Researcher: The target is TonB, an energy transducer from Acinetobacter.

Target sequence: MKLAQILLTLWFLSLTSHTFAQLTDVVVPPTVIKTEKENNQARNISRFKLNVYNKVMQAWEQPADSHGQIAAARIWLDDEGNIEKLIVESDHSEMIKTAEKAIKVVAPFTLPEDIDDLSKLKILNIRFKSW

Starting binder: MPYIEIDFYEDMKEFDPNFEYLSKKLGLSKRDVIDDYFRFLASNYPDDDPDFDAAMEAFLEDINQ

Co-folded model of the target and the binder:
Amino acid sequence: MKLAQILLTLWFLSLTSHTFAQLTDVVVPPTVIKTEKENNQARNISRFKLNVYNKVMQAWEQPADSHGQIAAARIWLDDEGNIEKLIVESDHSEMIKTAEKAIKVVAPFTLPEDIDDLSKLKILNIRFKSW
Amino acid sequence: MPYIEIDFYEDMKEFDPNFEYLSKKLGLSKRDVIDDYFRFLASNYPDDDPDFDAAMEAFLEDINQ
Repeated sequence: MKLAQILLTLWFLSLTSHTFAQLTDVVVPPTVIKTEKENNQARNISRFKLNVYNKVMQAWEQPADSHGQIAAARIWLDDEGNIEKLIVESDHSEMIKTAEKAIKVVAPFTLPEDIDDLSKLKILNIRFKSW
Repeated sequence: MPYIEIDFYEDMKEFDPNFEYLSKKLGLSKRDVIDDYFRFLASNYPDDDPDFDAAMEAFLEDINQ
């Protein structure tokens, strides 16, 4: 059984089991009060992150024989979402190559609108993990 | 079958207090919770445009089942 399938299966089974365990161990969700502006910014940031995730995942071509390998990418974007700087680190050279290719294919990234401070969103940290 | 994962932990770790809450509740790392959240979003909202308040509530309900 593949490791990621095992983790997903255990996750769903754990959620089912945790439903029963919730009767004995109470942890409540946080209550967050936000202004309309803060809610809109959070939604735009979430949309941006999901778009980056989907586009990069769609573009990434997992290298053959890369089981358990990780590539850590750091991406600096300009105000138009173009790559200013890209660093990818991995012990596996093909993980570096395929991650760099995926990131370059997706660029320019579509930065969110109506954000008070965009500077933190212009630095992306992505880990590519092969099963 | 190969699994491919993309991990946004460094960008998301301070984003929503629900990630810390779920980490404690489920005994999972905050990284694993965030990874599961994005997999949930990708599976349930393929068009990249969810109502994110509703999506977080749906994620919380999915976990509690």

Modeller: Every structure and effect here is computed, and none has been confirmed by experiment.

Researcher: What do Glu10→Leu and Phe38→Pro do to the binder's predicted binding?

Modeller: Decline, and a steep one: the mutant cannot be placed reliably. Glu10 has no stable target contact, but Phe38, in the binder's second helix, rests against target Lys49 and Leu50. Proline removes that ring and tends to break helices, making it the likelier culprit.

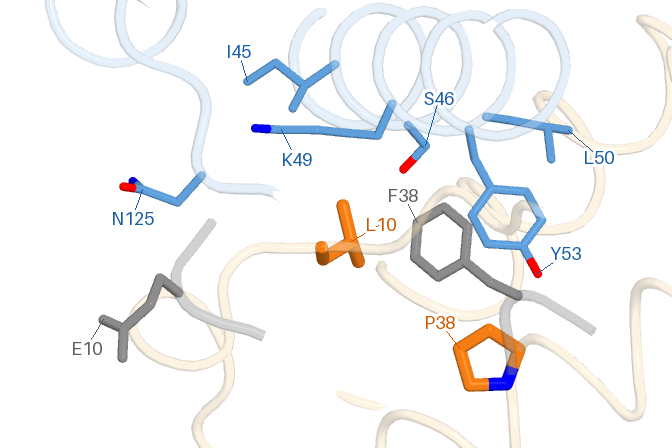
Phe38→Pro and Glu10→Leu on the earlier pose near target Lys49, Leu50 and Tyr53, with old side chains gray, new ones orange and target residues blue. The close-ups each come from a single predicted structure, whose polar contacts are dashed; some don't hold up in repeat predictions, and the text doesn't count them.

Researcher: Do Asp7→Gly and Asp36→Ile make it a weaker binder?

Modeller: Yes, much weaker in prediction, with no dependable placement. Loop residue Asp7 only grazes target Asn125, and helical Asp36 makes no lasting contact, so the contacts don't explain this.

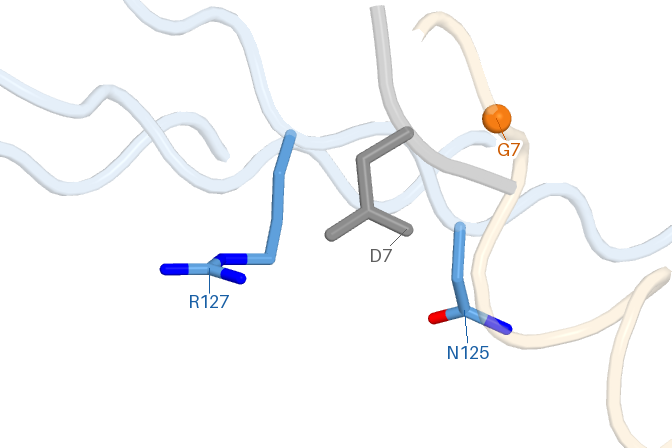
Asp7→Gly on the earlier pose, near target Asn125 and Arg127.

Researcher: What is the expected outcome of Asp7→Ser with Asp49→Gly?

Modeller: Likely severely impaired relative to the start, and the binding mode is uncertain. Besides changing position 7, this removes the salt bridge from the binder's Asp49 loop to target Arg47. Glycine may also loosen that loop.

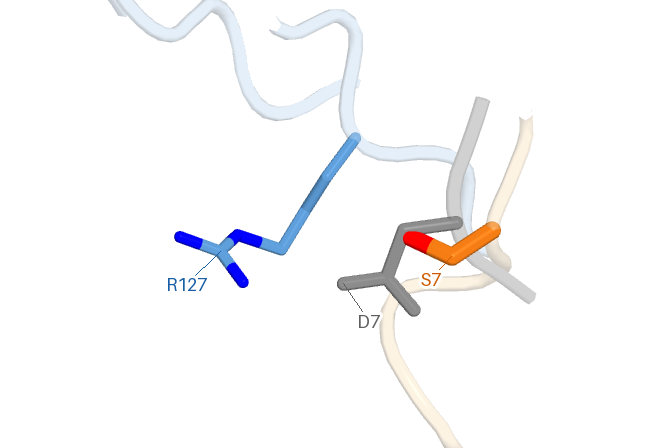
Asp7→Ser on the earlier pose, near target Arg127.

Researcher: Any binding penalty from Asp11→Asn and Ala42→Glu?

Modeller: Yes, a large predicted penalty, with no convincing complex. Neutral asparagine cannot keep the Asp11 loop's salt bridge to target Lys49. The binder's helical Ala42 sits against target Tyr53, where a longer, charged side chain may fit poorly.

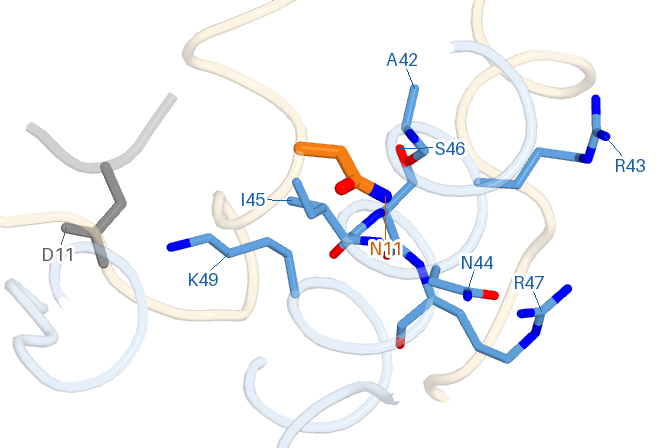
Asp11→Asn on the earlier pose, near target Ile45, Ser46 and Lys49.

Researcher: Would you expect Tyr3→Asn and Leu41→Asp to help the binder engage?

Modeller: No, they should greatly hinder engagement, and no trustworthy pose emerges. Tyr3, on the binder's strand, lies against target Trp131, while helical Leu41 meets target Leu50. Small polar replacements probably leave those hydrophobic surfaces poorly covered.

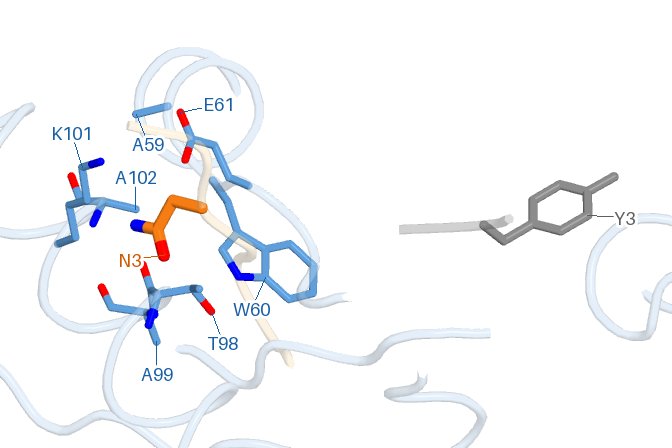
Tyr3→Asn on the earlier pose, with target Ala59, Trp60 and Glu61.

Researcher: Do Ile4→Leu and Phe8→Val push affinity up or down?

Modeller: Up, sharply, in the prediction, so this becomes the best design so far. On the strand, Ile4 touches target Met57 and Trp60; Leu4, in a shifted pose, also reaches Tyr53, Val56, Ile126 and Phe128. Leucine branches farther from the backbone, which may suit this hydrophobic pocket. Loop residue Val8 keeps phenylalanine's contact with target Lys49, and binder Met1 gains a backbone hydrogen bond to target Trp131. The pocket is a plausible explanation, though neither mutation appears alone.

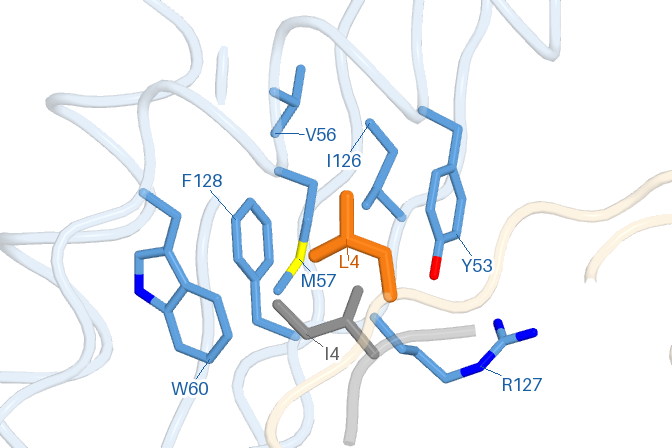
Ile4→Leu with the old binder on the new pose, among target Tyr53, Val56, Met57, Trp60, Ile126 and Phe128.

Researcher: Building on that, give me a word for Met12→Lys with Leu41→Phe.

Modeller: Decline, a large predicted one, with the binder in a different pose. Loop residue Met12 brushes target Ser46 and Leu41 meets target Leu50, but neither replacement holds a contact. The ring may be too bulky, and lysine may be unwelcome near this positively charged target helix.

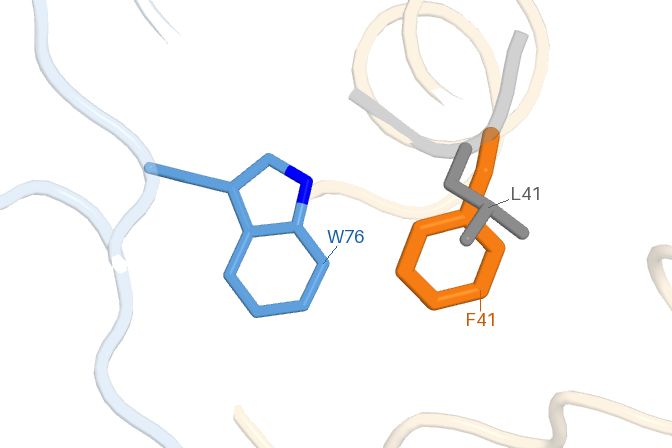
Leu41→Phe with the old binder on the new pose, alongside target Trp76.

Researcher: Is the binder weaker with Met12→Gln and Leu41→Met?

Modeller: Yes, predicted to be far weaker, without a reliable pose. Methionine keeps position 41 hydrophobic, so the contact with target Leu50 may depend on leucine's shape. Alternatively, position 12, beside target Ser46, may tolerate polar side chains badly.

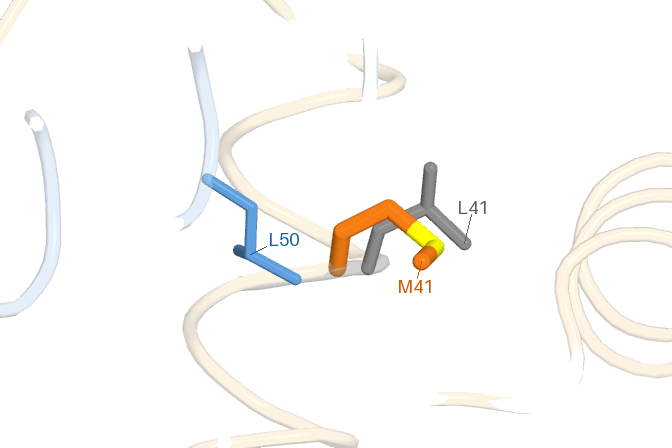
Leu41→Met beside target Leu50.

Researcher: How should Met1→Phe with Ala42→Met compare with the best design so far?

Modeller: Likely much impaired. Met42 still meets target Tyr53, but the pose shifts, perhaps to accommodate its bulk. At the binder's tip, Phe1 only skims target Trp131, losing the backbone hydrogen bond. Binder Asp7 also loses a salt bridge to target Arg127, although Glu14 gains one to target Arg43.

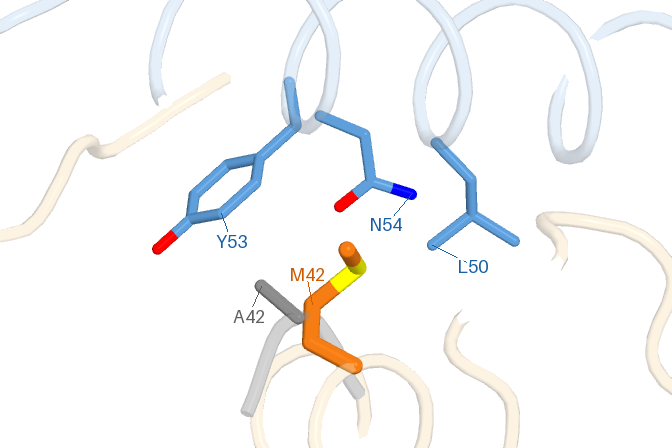
Ala42→Met near target Leu50, Tyr53 and Asn54.

Researcher: Is there a penalty for Pro2→Gly and Phe15→Asp?

Modeller: Yes, a heavy one is predicted. Pro2, just before the strand, nestles against target Met57, Trp60 and Gln62; glycine keeps only a backbone hydrogen bond to Gln62. Loop residue 15 trades contact with target Ala42 and Arg43 for a salt bridge to target Lys34, and the pose moves. The new polar bonds apparently cannot replace the lost nonpolar surface.

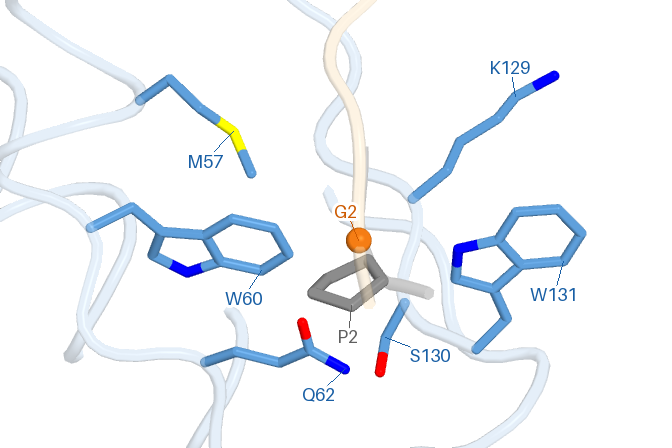
Pro2→Gly near target Met57, Trp60 and Gln62.

Researcher: Should Glu5→Lys and Asp11→Pro help engagement?

Modeller: No, they should hinder it badly. Strand residue Glu5 forms salt bridges with target Arg127 and Lys129. Lysine keeps the backbone hydrogen bond to Arg127 but sets like charges together, a probable cost. In the shifted pose, Pro11 also loses aspartate's contacts with target Ile45 and Lys49.

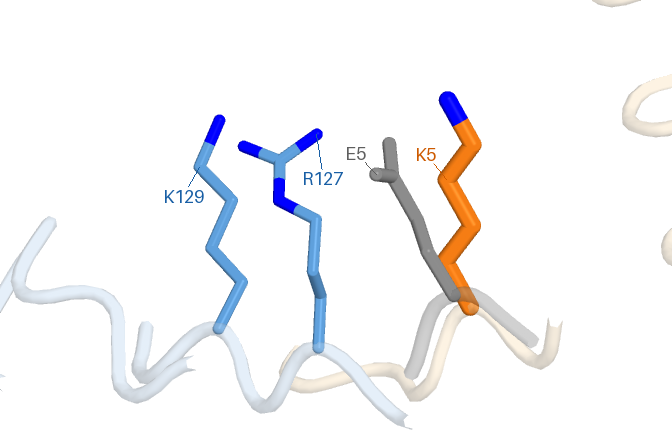
Glu5→Lys beside target Arg127 and Lys129.

Researcher: Which way do Asp11→Tyr and Glu61→Lys move affinity?

Modeller: Neither direction, the prediction suggests, so they are not kept. Tyr11 gives up the salt bridge to target Lys49 but spreads against target Ala42, Ile45, Lys49 and Leu121 as the pose shifts. Broader packing may offset the lost charge pair. In the third helix, Glu61 hardly reaches target Gln5, and lysine makes no stable contact.

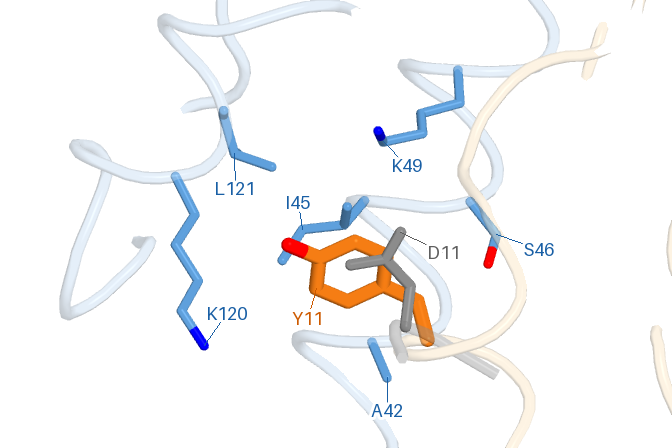
Asp11→Tyr among target Ala42, Ile45, Lys49 and Leu121.

Researcher: A verdict on Glu14→His with Phe52→Glu?

Modeller: Decline, predicted to be severe, with the placement unresolved. Loop residue Glu14 only brushes target Val32 and Lys34, whereas Phe52, in the third helix, lies across target Arg43, Ser46 and Arg47. Glutamate complements the arginines' charge, but they may prefer a flat ring to lie against.

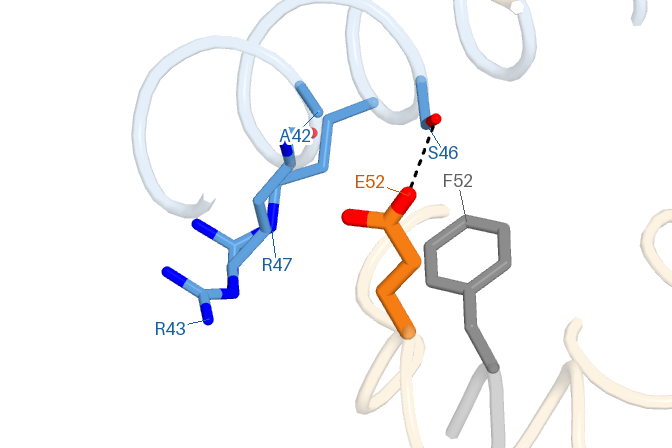
Phe52→Glu near target Arg43, Ser46 and Arg47.

Researcher: Do Met1→Gly and Phe38→Leu weaken binding?

Modeller: Yes, considerably, as modelled. Leu38 touches the same target residues as phenylalanine, Lys49, Leu50 and Tyr53, but may fill the space less well. Gly1 loses the backbone hydrogen bond to target Trp131. The pose shifts, and binder Asp7 exchanges its bonds to target Lys49 and Arg127 for one to Asn125.

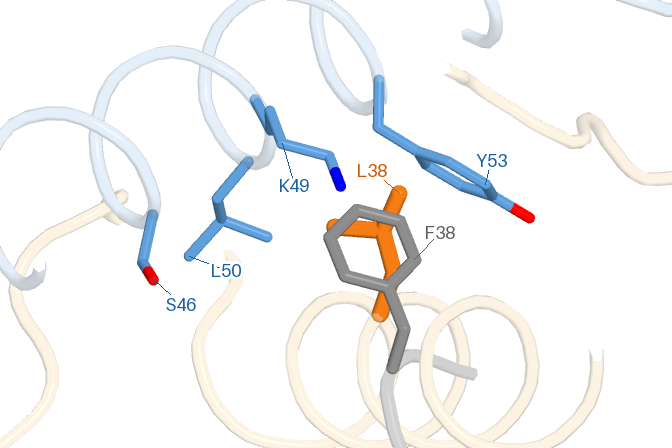
Phe38→Leu near target Lys49, Leu50 and Tyr53.

Researcher: What is the expected result of Met12→Leu with Ser43→Ala?

Modeller: Likely much improved, and both carry forward in the best design so far. Their own contacts don't explain it: Leu12 grazes target Ser46 as methionine does, and helical position 43 has no lasting contact either way. Leucine's nonpolar shape or alanine's preference for helices might steady the binder. Elsewhere, binder Leu4 gains a backbone hydrogen bond to target Tyr53, Ile6 reaches target Lys49 and Glu14 pairs with target Arg43, while Asp7 loses its salt bridge to target Arg127.

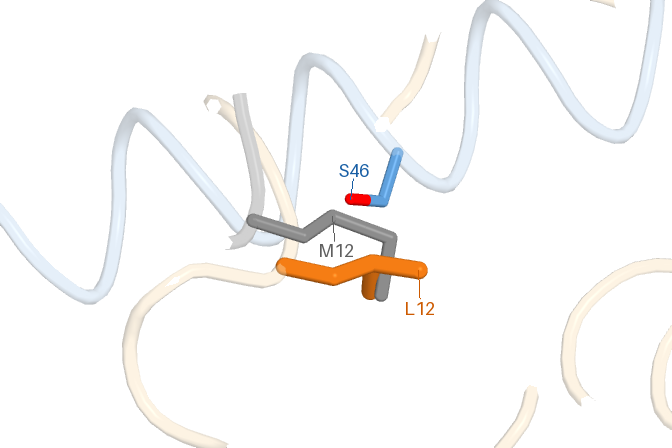
Met12→Leu beside target Ser46.

Researcher: Any penalty from Phe15→Tyr and Asp48→Gly?

Modeller: None predicted, and no bonus either, so they are left behind. Tyrosine turns a glancing contact with target Arg43 into a hydrogen bond. Glycine gives up the Asp48 loop's hydrogen bonds to target Asn51 and Asn54. The changes may cancel, or both may matter little.

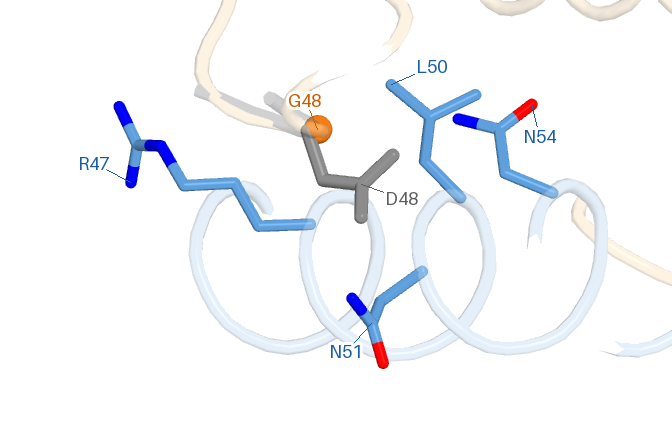
Asp48→Gly near target Leu50, Asn51 and Asn54.

Researcher: Would Lys13→His and Asp48→Arg help the binder engage?

Modeller: No, they should hinder it greatly, and the pose becomes unreliable. Loop residue Lys13 scarcely meets target Lys34. Since the Gly48 mutant holds up, losing the bonds to target Asn51 and Asn54 seems insufficient; arginine's bulk and charge near target Arg47 may be the trouble.

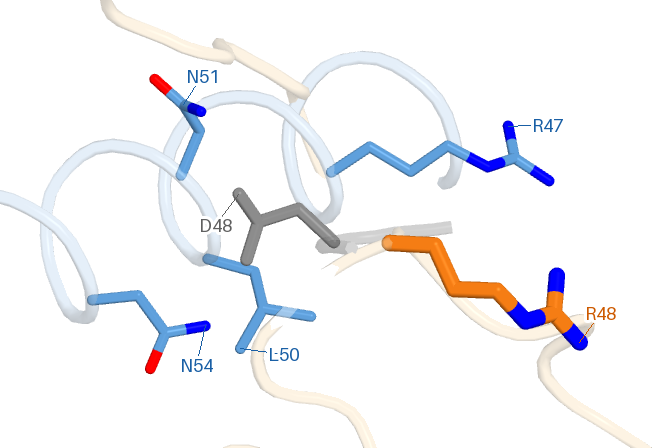
Asp48→Arg on the earlier pose, near target Arg47, Asn51 and Asn54.

Researcher: Up or down for Leu4→Phe with Glu14→Asn?

Modeller: Far down in predicted affinity, with no credible placement. Leu4 is already enclosed by target residues including Tyr53, Trp60 and Phe128, so a rigid ring may overfill the pocket. Asn14 also cannot keep the salt bridge to target Arg43.

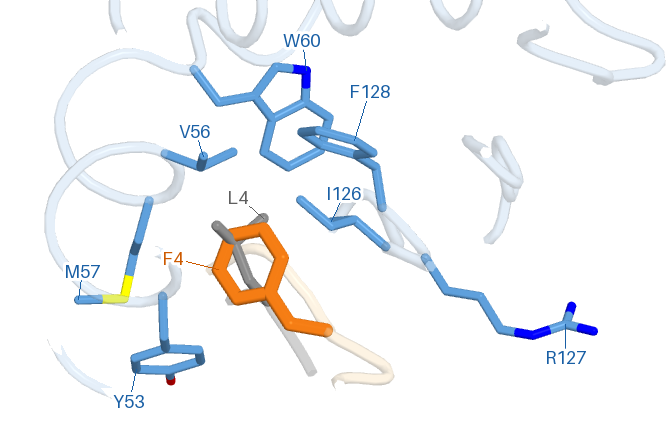
Leu4→Phe among target Tyr53, Val56, Met57, Trp60, Ile126 and Phe128.

Researcher: And a word for Glu5→Asp with Phe52→Arg?

Modeller: Decline, large in the prediction, with the binding mode unclear. Aspartate keeps the charge but may be too short to bridge target Arg127 and Lys129. Arg52 replaces the ring with a positive charge between target Arg43 and Arg47, where repulsion is likely.

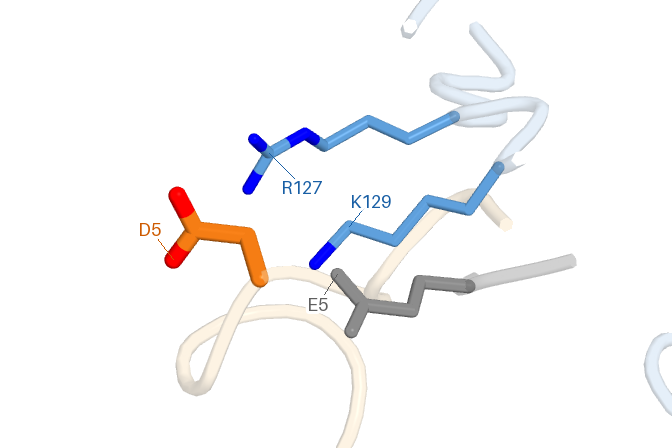
Glu5→Asp on the earlier pose, beside target Arg127 and Lys129.

Researcher: Which design comes out best overall?

Modeller: The one carrying Ile4→Leu, Phe8→Val, Met12→Leu and Ser43→Ala. It is predicted to bind far better than the start, with a confidently modelled interface.

Final binder: MPYLEIDVYEDLKEFDPNFEYLSKKLGLSKRDVIDDYFRFLAANYPDDDPDFDAAMEAFLEDINQ

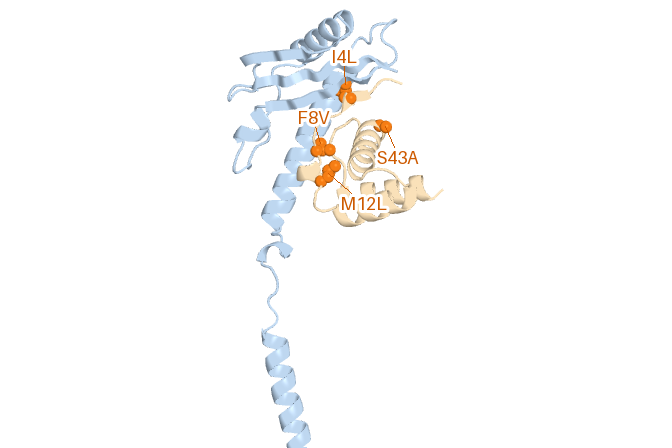
The final complex, with the target pale blue, the binder pale orange and side chains that differ from the start as orange spheres.

Researcher: What does this target want from a binder?

Modeller: The predictions favor a binder strand pairing with the target's backbone at Arg127 and Lys129. Leucine at position 4 fills the pocket around target Trp60 and Phe128, flanked by nonpolar contacts from Pro2, Tyr3 and Ile6, while Glu5 supplies a long acidic side chain.

Along the target helix, they favor binder Phe38, Leu41 and a small Ala42 covering target Leu50 and Tyr53, with aromatic Phe52 against target Arg43 and Arg47. Acids at binder positions 14, 49 and 53 meet those arginines. Position 11 accepts aspartate or tyrosine beside target Lys49, and the best design has valine at 8, leucine at 12 and alanine at 43.

They disfavor positive charge at binder positions 5, 48 and 52, extra bulk at 4, 41 and 42, polar residues at 12, and loss of the rings at 38 and 52. Because every mutant pairs two mutations, these preferences for individual positions remain inferences.